Remodelling a nanobody interface against the dehydratase FabZ

The starting design was a nanobody that lay across one face of its target, the 3-hydroxyacyl-[acyl-carrier-protein] dehydratase FabZ from Actinomycetes, touching it with all three CDR loops and part of the framework. The structures and outcomes described here were all predicted by computer, and none was measured.

Target sequence: MMTASAIKATLPHRFPMLLVDRVVELVPGERLTALKAVTCNEPWYRDVPDGAPEDAYGYPPVLLVESWCQAAGVLAAWDTPNPDVLSGQVMLFGGISGVRFHDQVLPGDVLEHRVRLIRALTDTVIFEGETLADGRTVVEIGRVVMATRPASELAAGGPVQAMSAG

Starting nanobody: QVQLQESGGGLVQPGGSLRLSCAASGSLSSISIMGWYRQTPGNQRELVATIHSDGYSLYADSLKGRFTISRENAENTVYLQMNSLKPEDTAIYYCKYSYFGRGGIRESYWGQGTQVTVSS

Residues are numbered sequentially along each chain, not by an antibody scheme. In CDR1, Ile31 and Ile33 rested on a helix near the target's N terminus, around Ala9. In CDR2, His52 and Asp54 hydrogen-bonded to the backbone of Ala6 in that helix, while Tyr56 and Leu58 covered a hydrophobic patch formed by the target's Met1, Met2, Pro28 and Trp78. In CDR3, Phe100 lay along target residues Ala9 to Pro12, and Arg106 linked the backbone of Thr10 to that of Gly88 and Gln89. Framework residues leaned on the target's Pro83. Each variant was built on the working design, the best found up to that point, and compared with it.

The substitution E107F, in CDR3, gave a better predicted binder. Glu107 had only grazed the target's Ser87, whereas Phe107 packed against Ser87 and Gly88. A glycine leaves its backbone exposed, and a flat ring probably covers such a surface better than a carboxylate, which prefers water. Elsewhere, the binder's Leu47 reached Pro28 and Leu58 reached Leu26, although some contacts were lost, including the backbone hydrogen bond from Arg106 to Gly88. This variant became the working design.

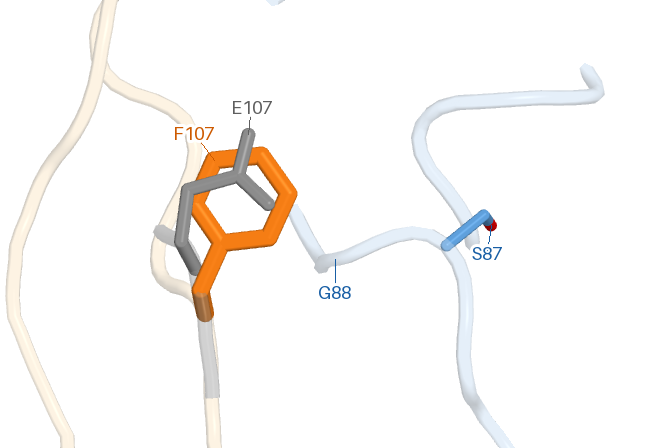
E107F beside Ser87 and Gly88, with the old side chain in gray, the new one in orange and the target's residues in blue. Dashes in these pictures mark polar contacts in a single prediction; only those that persist from model to model count as bonds in the text.

The variant T50Y/Y56F/G103D/F107Y underperformed by a wide margin in silico. The model could not place it reliably on the target, so there were no new contacts to inspect. Thr50 had sat against the target's Trp78, where a much larger tyrosine may not have fitted, but that could not be separated from the other substitutions.

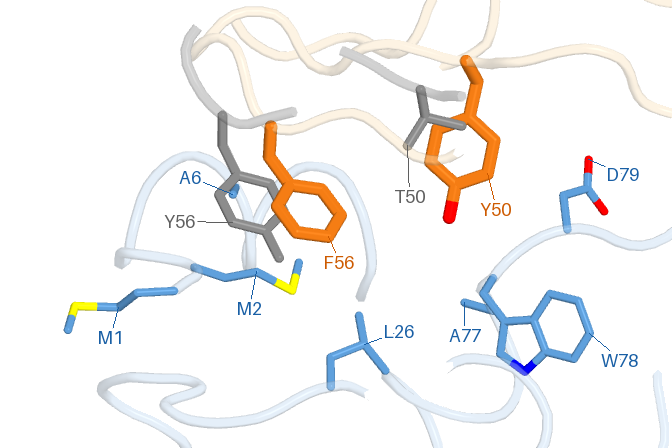
Y56F and T50Y near the target's Met1, Met2, Ala6 and Trp78.

Y56K/Y59L/F100H/G103T also brought a large predicted loss, with no dependable binding mode. The binder's Tyr59 and Gly103 had made little contact, but Tyr56 had packed on the target's Met1, Met2 and Ala6. A charged lysine was plausibly a poor match for those nonpolar neighbours.

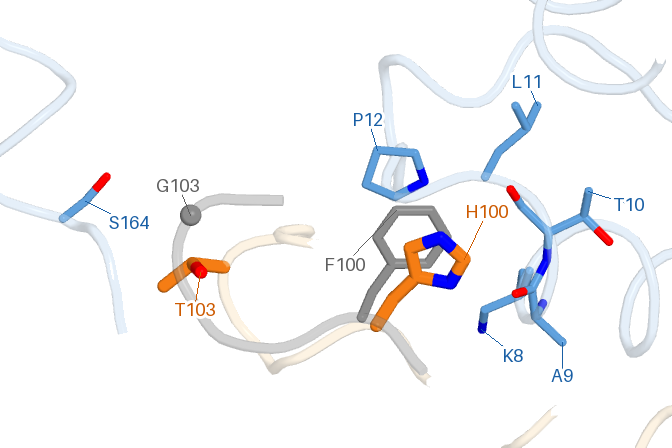
F100H and G103T, overlaid on the earlier pose, near target residues Lys8 to Pro12.

Combining Y56D/L58V/Y59W/G104S made a far poorer predicted binder whose position was uncertain. Aspartate put a charge where Tyr56 had met the target's methionines, and valine shortened the side chain that had spanned Leu26, Pro28 and Trp78. Either could have weakened the hydrophobic face of CDR2.

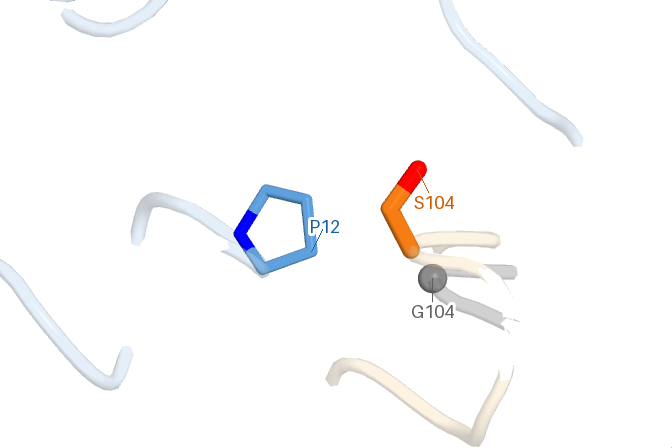
G104S, overlaid on the earlier pose, beside the target's Pro12.

Y56G/F100R/G104A/F107N was expected to hurt badly, and it too failed to settle on the target. It removed aromatic rings from three separate sites: the target's N terminus, the Ala9 to Pro12 stretch and the Ser87 loop. With so much altered, no single cause could be identified.

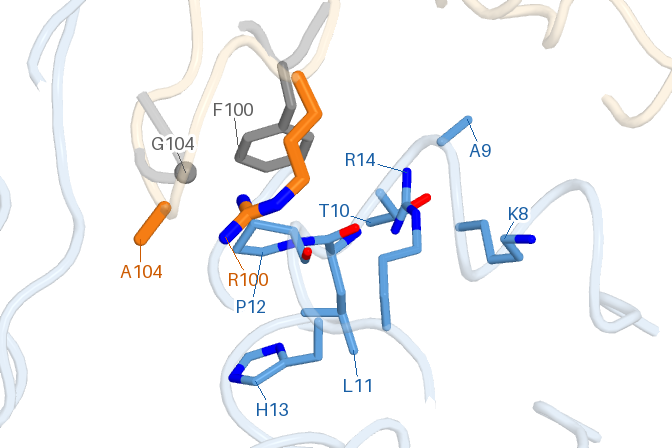
F100R and G104A, overlaid on the earlier pose, near target residues Lys8 to Arg14.

With D54I/Y56W/G104F/I105V, predicted binding fell sharply and no reliable complex emerged. Isoleucine could not reproduce the side-chain hydrogen bond from Asp54 to the target's Ala6, and Phe104 introduced bulk where a glycine had skimmed Pro12, Gln89 and Val90. Adding hydrophobic surface was evidently not enough.

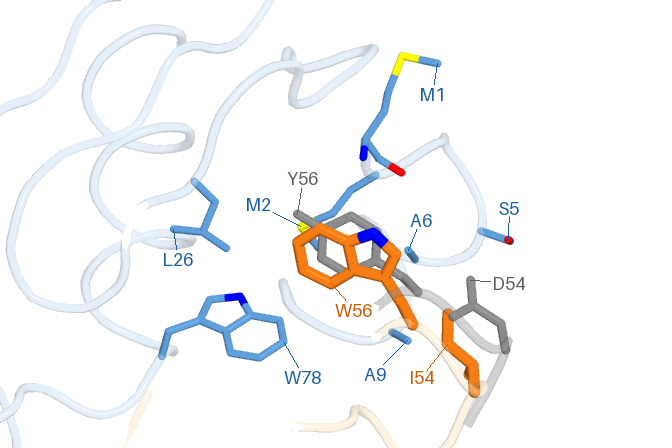
Y56W and D54I near the target's Met1, Met2, Ser5, Ala6 and Trp78.

Y56N/K96F/F100Y/G103L was likewise a much poorer predicted binder, without a trustworthy pose. Neither Lys96 nor Gly103 had touched the target consistently, although substitutions there could have reshaped CDR3. The small, polar Asn56 would also have covered less of the target's methionines than tyrosine had.

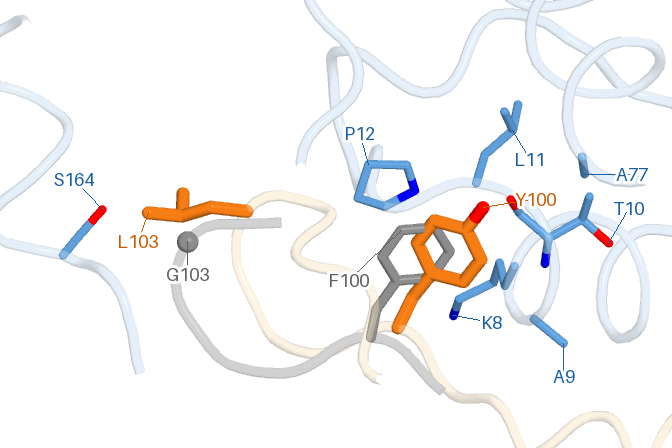
F100Y and G103L, overlaid on the earlier pose, near target residues Lys8 to Pro12.

The set S29F/H52F/Y56F/F107E underperformed heavily in silico and could not be positioned with confidence. It gave up the hydrogen bond from His52 to the target's Ala6 and restored Glu107, already predicted to be inferior to phenylalanine. That reversal may have contributed, but the result was no verdict on any one substitution.

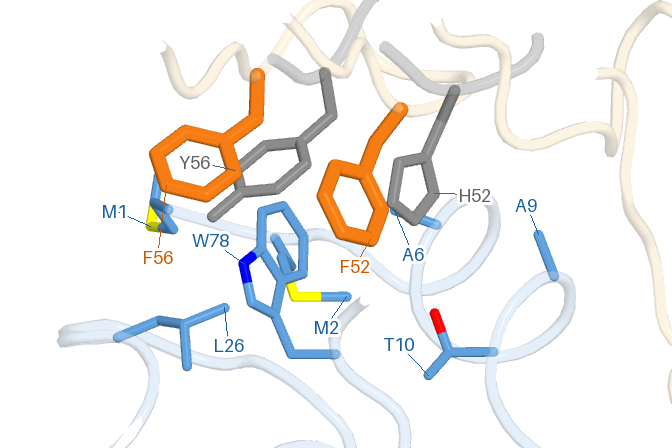
H52F and Y56F near the target's Met1, Met2, Ala6, Ala9 and Trp78.

T50V/H52F/D54Q/F100Q produced a large predicted gain. Val50 kept the contact with the target's Trp78 while replacing a hydroxyl with a methyl group. Phe52 lost the histidine's hydrogen bond but packed on Met2 and Trp78 as well as Ala6 and Ala9, filling a nonpolar corner that seemed well suited to its ring. Gln54 hydrogen-bonded to the backbone of Ser5, where Asp54 had bonded to Ala6.

In CDR3 of the same variant, Gln100 retained Leu11 and Pro12 but withdrew from Ala9 and Thr10, and the binder's Arg106 gained a hydrogen bond to the Ala9 backbone. Ile33 also reached the target's Trp78, and Asp61 reached Val27. This comparison could not divide the credit among the four substitutions, and all were carried into the working design. Notably, H52F had now appeared in both a much poorer and a much better predicted binder, which showed how little a combined variant says about its parts.

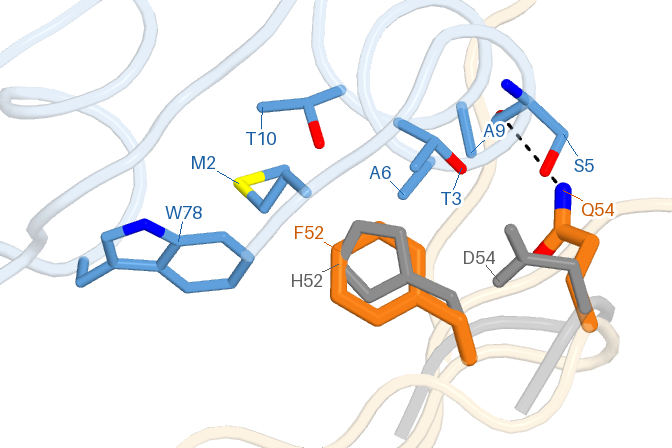
H52F and D54Q near the target's Met2, Ser5, Ala6, Ala9 and Trp78.

R106S on its own caused a large predicted loss. Ser106 kept the backbone-to-backbone hydrogen bond with the target's Gln89, which does not need a particular side chain, but lost the bonds to Ala9 and Thr10. Backbone carbonyls at the end of a helix often lack partners, and the long, positively charged arginine was probably well suited to capping them. The binder's Gln100 took up hydrogen bonds to those same residues, yet this did not make up the difference.

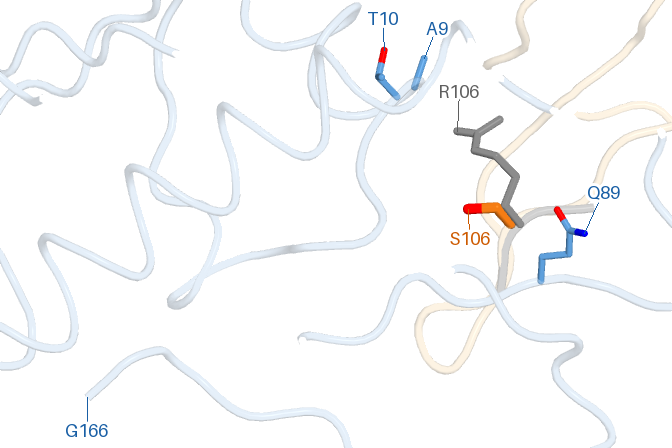
R106S near the target's Ala9, Thr10 and Gln89.

I33V/L58M/G103S/I105D was a far poorer predicted binder, with no well-defined placement. Ile105 had packed among the target's Gly88, Val90 and Ala151, an unpromising setting for a charged aspartate. The milder substitutions at 33 and 58 both affected side chains touching Trp78 and could also have mattered.

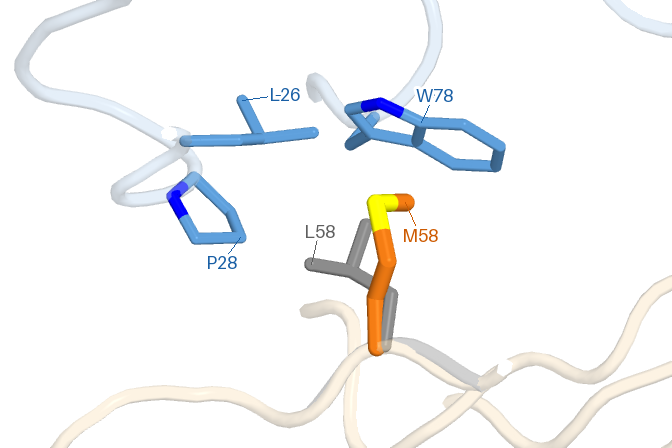
L58M, overlaid on the earlier pose, near the target's Leu26, Pro28 and Trp78.

A steep predicted loss also followed I33L/Y56V/I105W/R106Q, for which the model found no convincing arrangement. Glutamine lacks the reach and charge of Arg106, so the result was consistent with that of R106S. However, the variant also enlarged the neighbouring Ile105 and removed the ring of Tyr56.

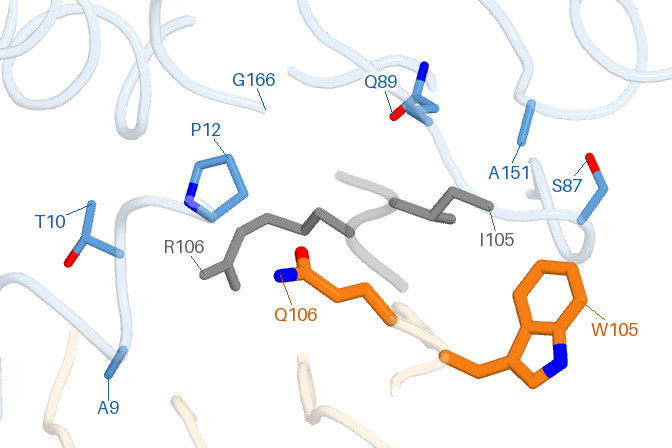
R106Q and I105W, overlaid on the earlier pose, near the target's Ala9, Thr10, Gln89 and Ala151.

The reversion Q100F underperformed markedly in silico. Phe100 regained the target's Ala9 and Thr10 while still touching Leu11 and Pro12, and the only contact lost elsewhere was between the binder's Asp61 and Val27. The contacts did not readily explain the result, though a rigid ring may have suited the exposed backbone at the helix end less well than a flexible amide. Because it stood alone, this substitution showed that Gln100 mattered to the working design's predicted binding, even though phenylalanine touched more of the target.

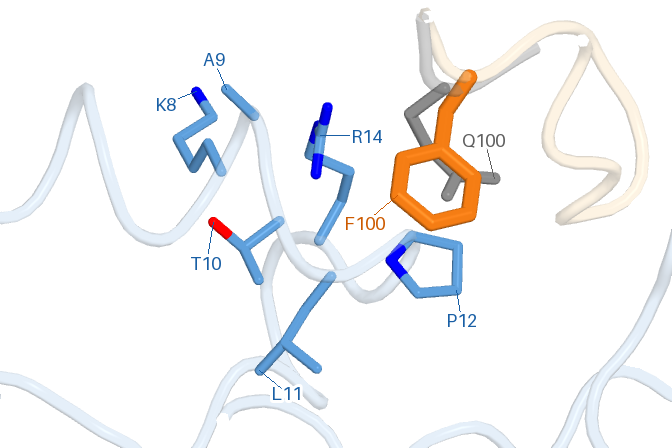
Q100F near target residues Lys8 to Pro12 and Arg14.

I33E/L58F/K96N/Y109F was expected to hurt substantially, and its orientation on the target was unresolved. Glu33 introduced a charge where isoleucine had met the target's Trp78, and Phe58 changed the shape of another side chain on that patch. Either was a plausible cause, though neither was isolated.

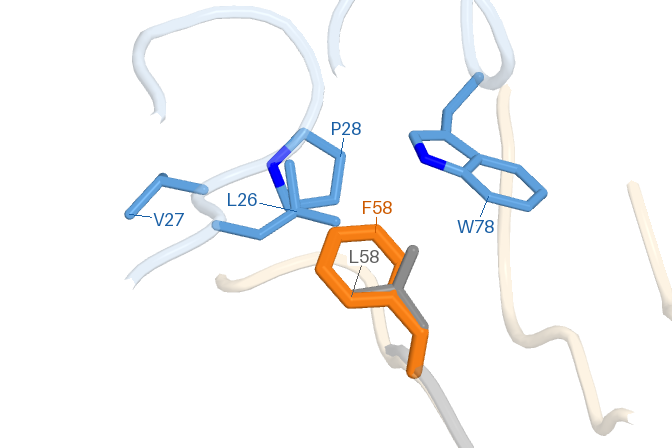
L58F, overlaid on the earlier pose, near the target's Leu26, Val27, Pro28 and Trp78.

The single substitution L58Q gave a much poorer predicted binder, and was enough to leave the model without a reliable complex. Leu58 had nestled among the target's Leu26, Pro28 and Trp78. Glutamine is similar in size, but its amide would have found few hydrogen-bonding partners among those side chains, suggesting that the site needed a nonpolar residue.

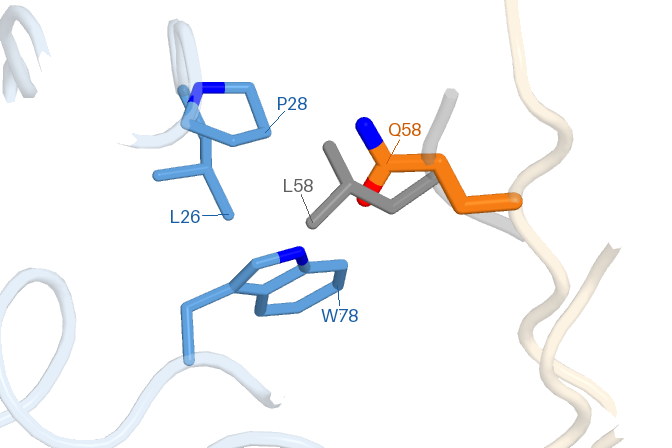
L58Q near the target's Leu26, Pro28 and Trp78.

For F52I/Y56E/Y59S/F107T, the predicted loss was again large and the binding mode indeterminate. The variant stripped the rings that had covered the target's Met1, Met2, Ala6 and Trp78, along with the one over Ser87 and Gly88. The smaller replacements probably could not maintain that packing.

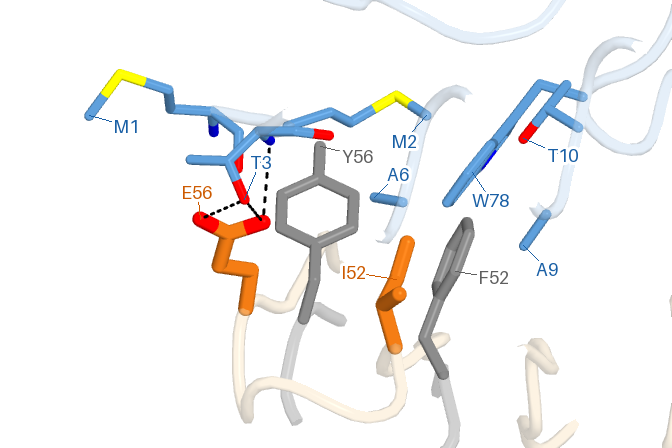
Y56E and F52I near the target's Met1, Met2, Ala6, Ala9 and Trp78.

I31L left predicted binding essentially unchanged. Leucine touched the target's Ala9 just as isoleucine had, so this small contact appeared indifferent to where the side chain branched. The working design kept Ile31.

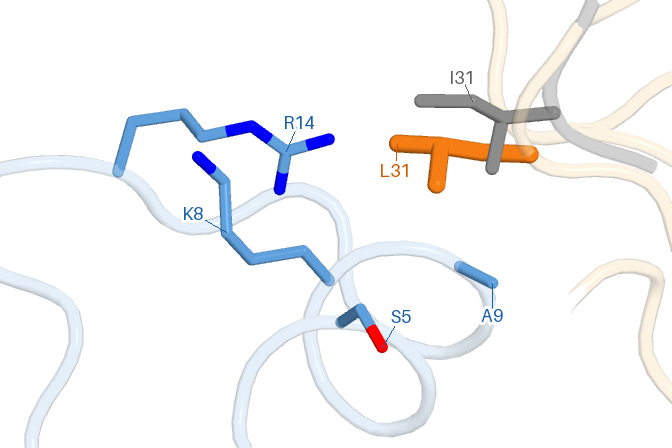
I31L near the target's Ser5, Lys8, Ala9 and Arg14.

Y109P underperformed severely in silico and yielded no credible pose. Tyr109 had packed on the target's Leu86. Proline removed that ring, and it also restricts the backbone and lacks an amide hydrogen, so it may have distorted the base of CDR3. Lost packing and altered loop shape could not be told apart.

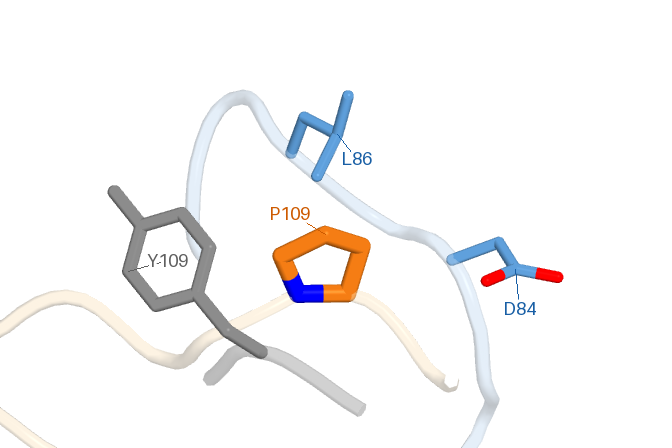
Y109P, overlaid on the earlier pose, near the target's Asp84 and Leu86.

The best design overall carried T50V/H52F/D54Q/F100Q/E107F. It was a far better predicted binder than the starting nanobody, and its interface was modelled with confidence. Its framework supported the loops, with Tyr37, Arg45 and Trp110 lying against the target's Pro81 and Pro83 region and Gln44 hydrogen-bonding to Thr122.

Final nanobody: QVQLQESGGGLVQPGGSLRLSCAASGSLSSISIMGWYRQTPGNQRELVAVIFSQGYSLYADSLKGRFTISRENAENTVYLQMNSLKPEDTAIYYCKYSYQGRGGIRFSYWGQGTQVTVSS

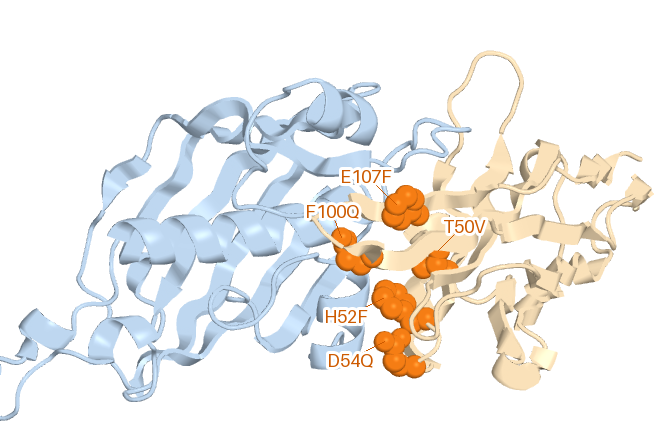
The whole final complex, with the target in pale blue, the binder in pale orange and the side chains that differ from the start as orange spheres.

Taken together, the predictions favored a hydrophobic CDR2 face over the target's Met1, Met2, Leu26, Pro28 and Trp78. Leu58 had the clearest support there, while Val50, Phe52 and the polar Gln54 at the edge were supported only as part of a group. Every variant that replaced Tyr56 was a much poorer predicted binder, but it was never changed alone. In CDR3, the predictions favored Arg106 to hydrogen-bond with the backbone of the target's Ala9 and Thr10, glutamine over phenylalanine at 100 beside Leu11 and Pro12, and phenylalanine over glutamate at 107 against Ser87 and Gly88. Position 31 accepted either isoleucine or leucine. They argued against a polar side chain at 58, a short one at 106, proline at 109 and, less directly, charges at the nonpolar contacts made by positions 33, 56 and 105.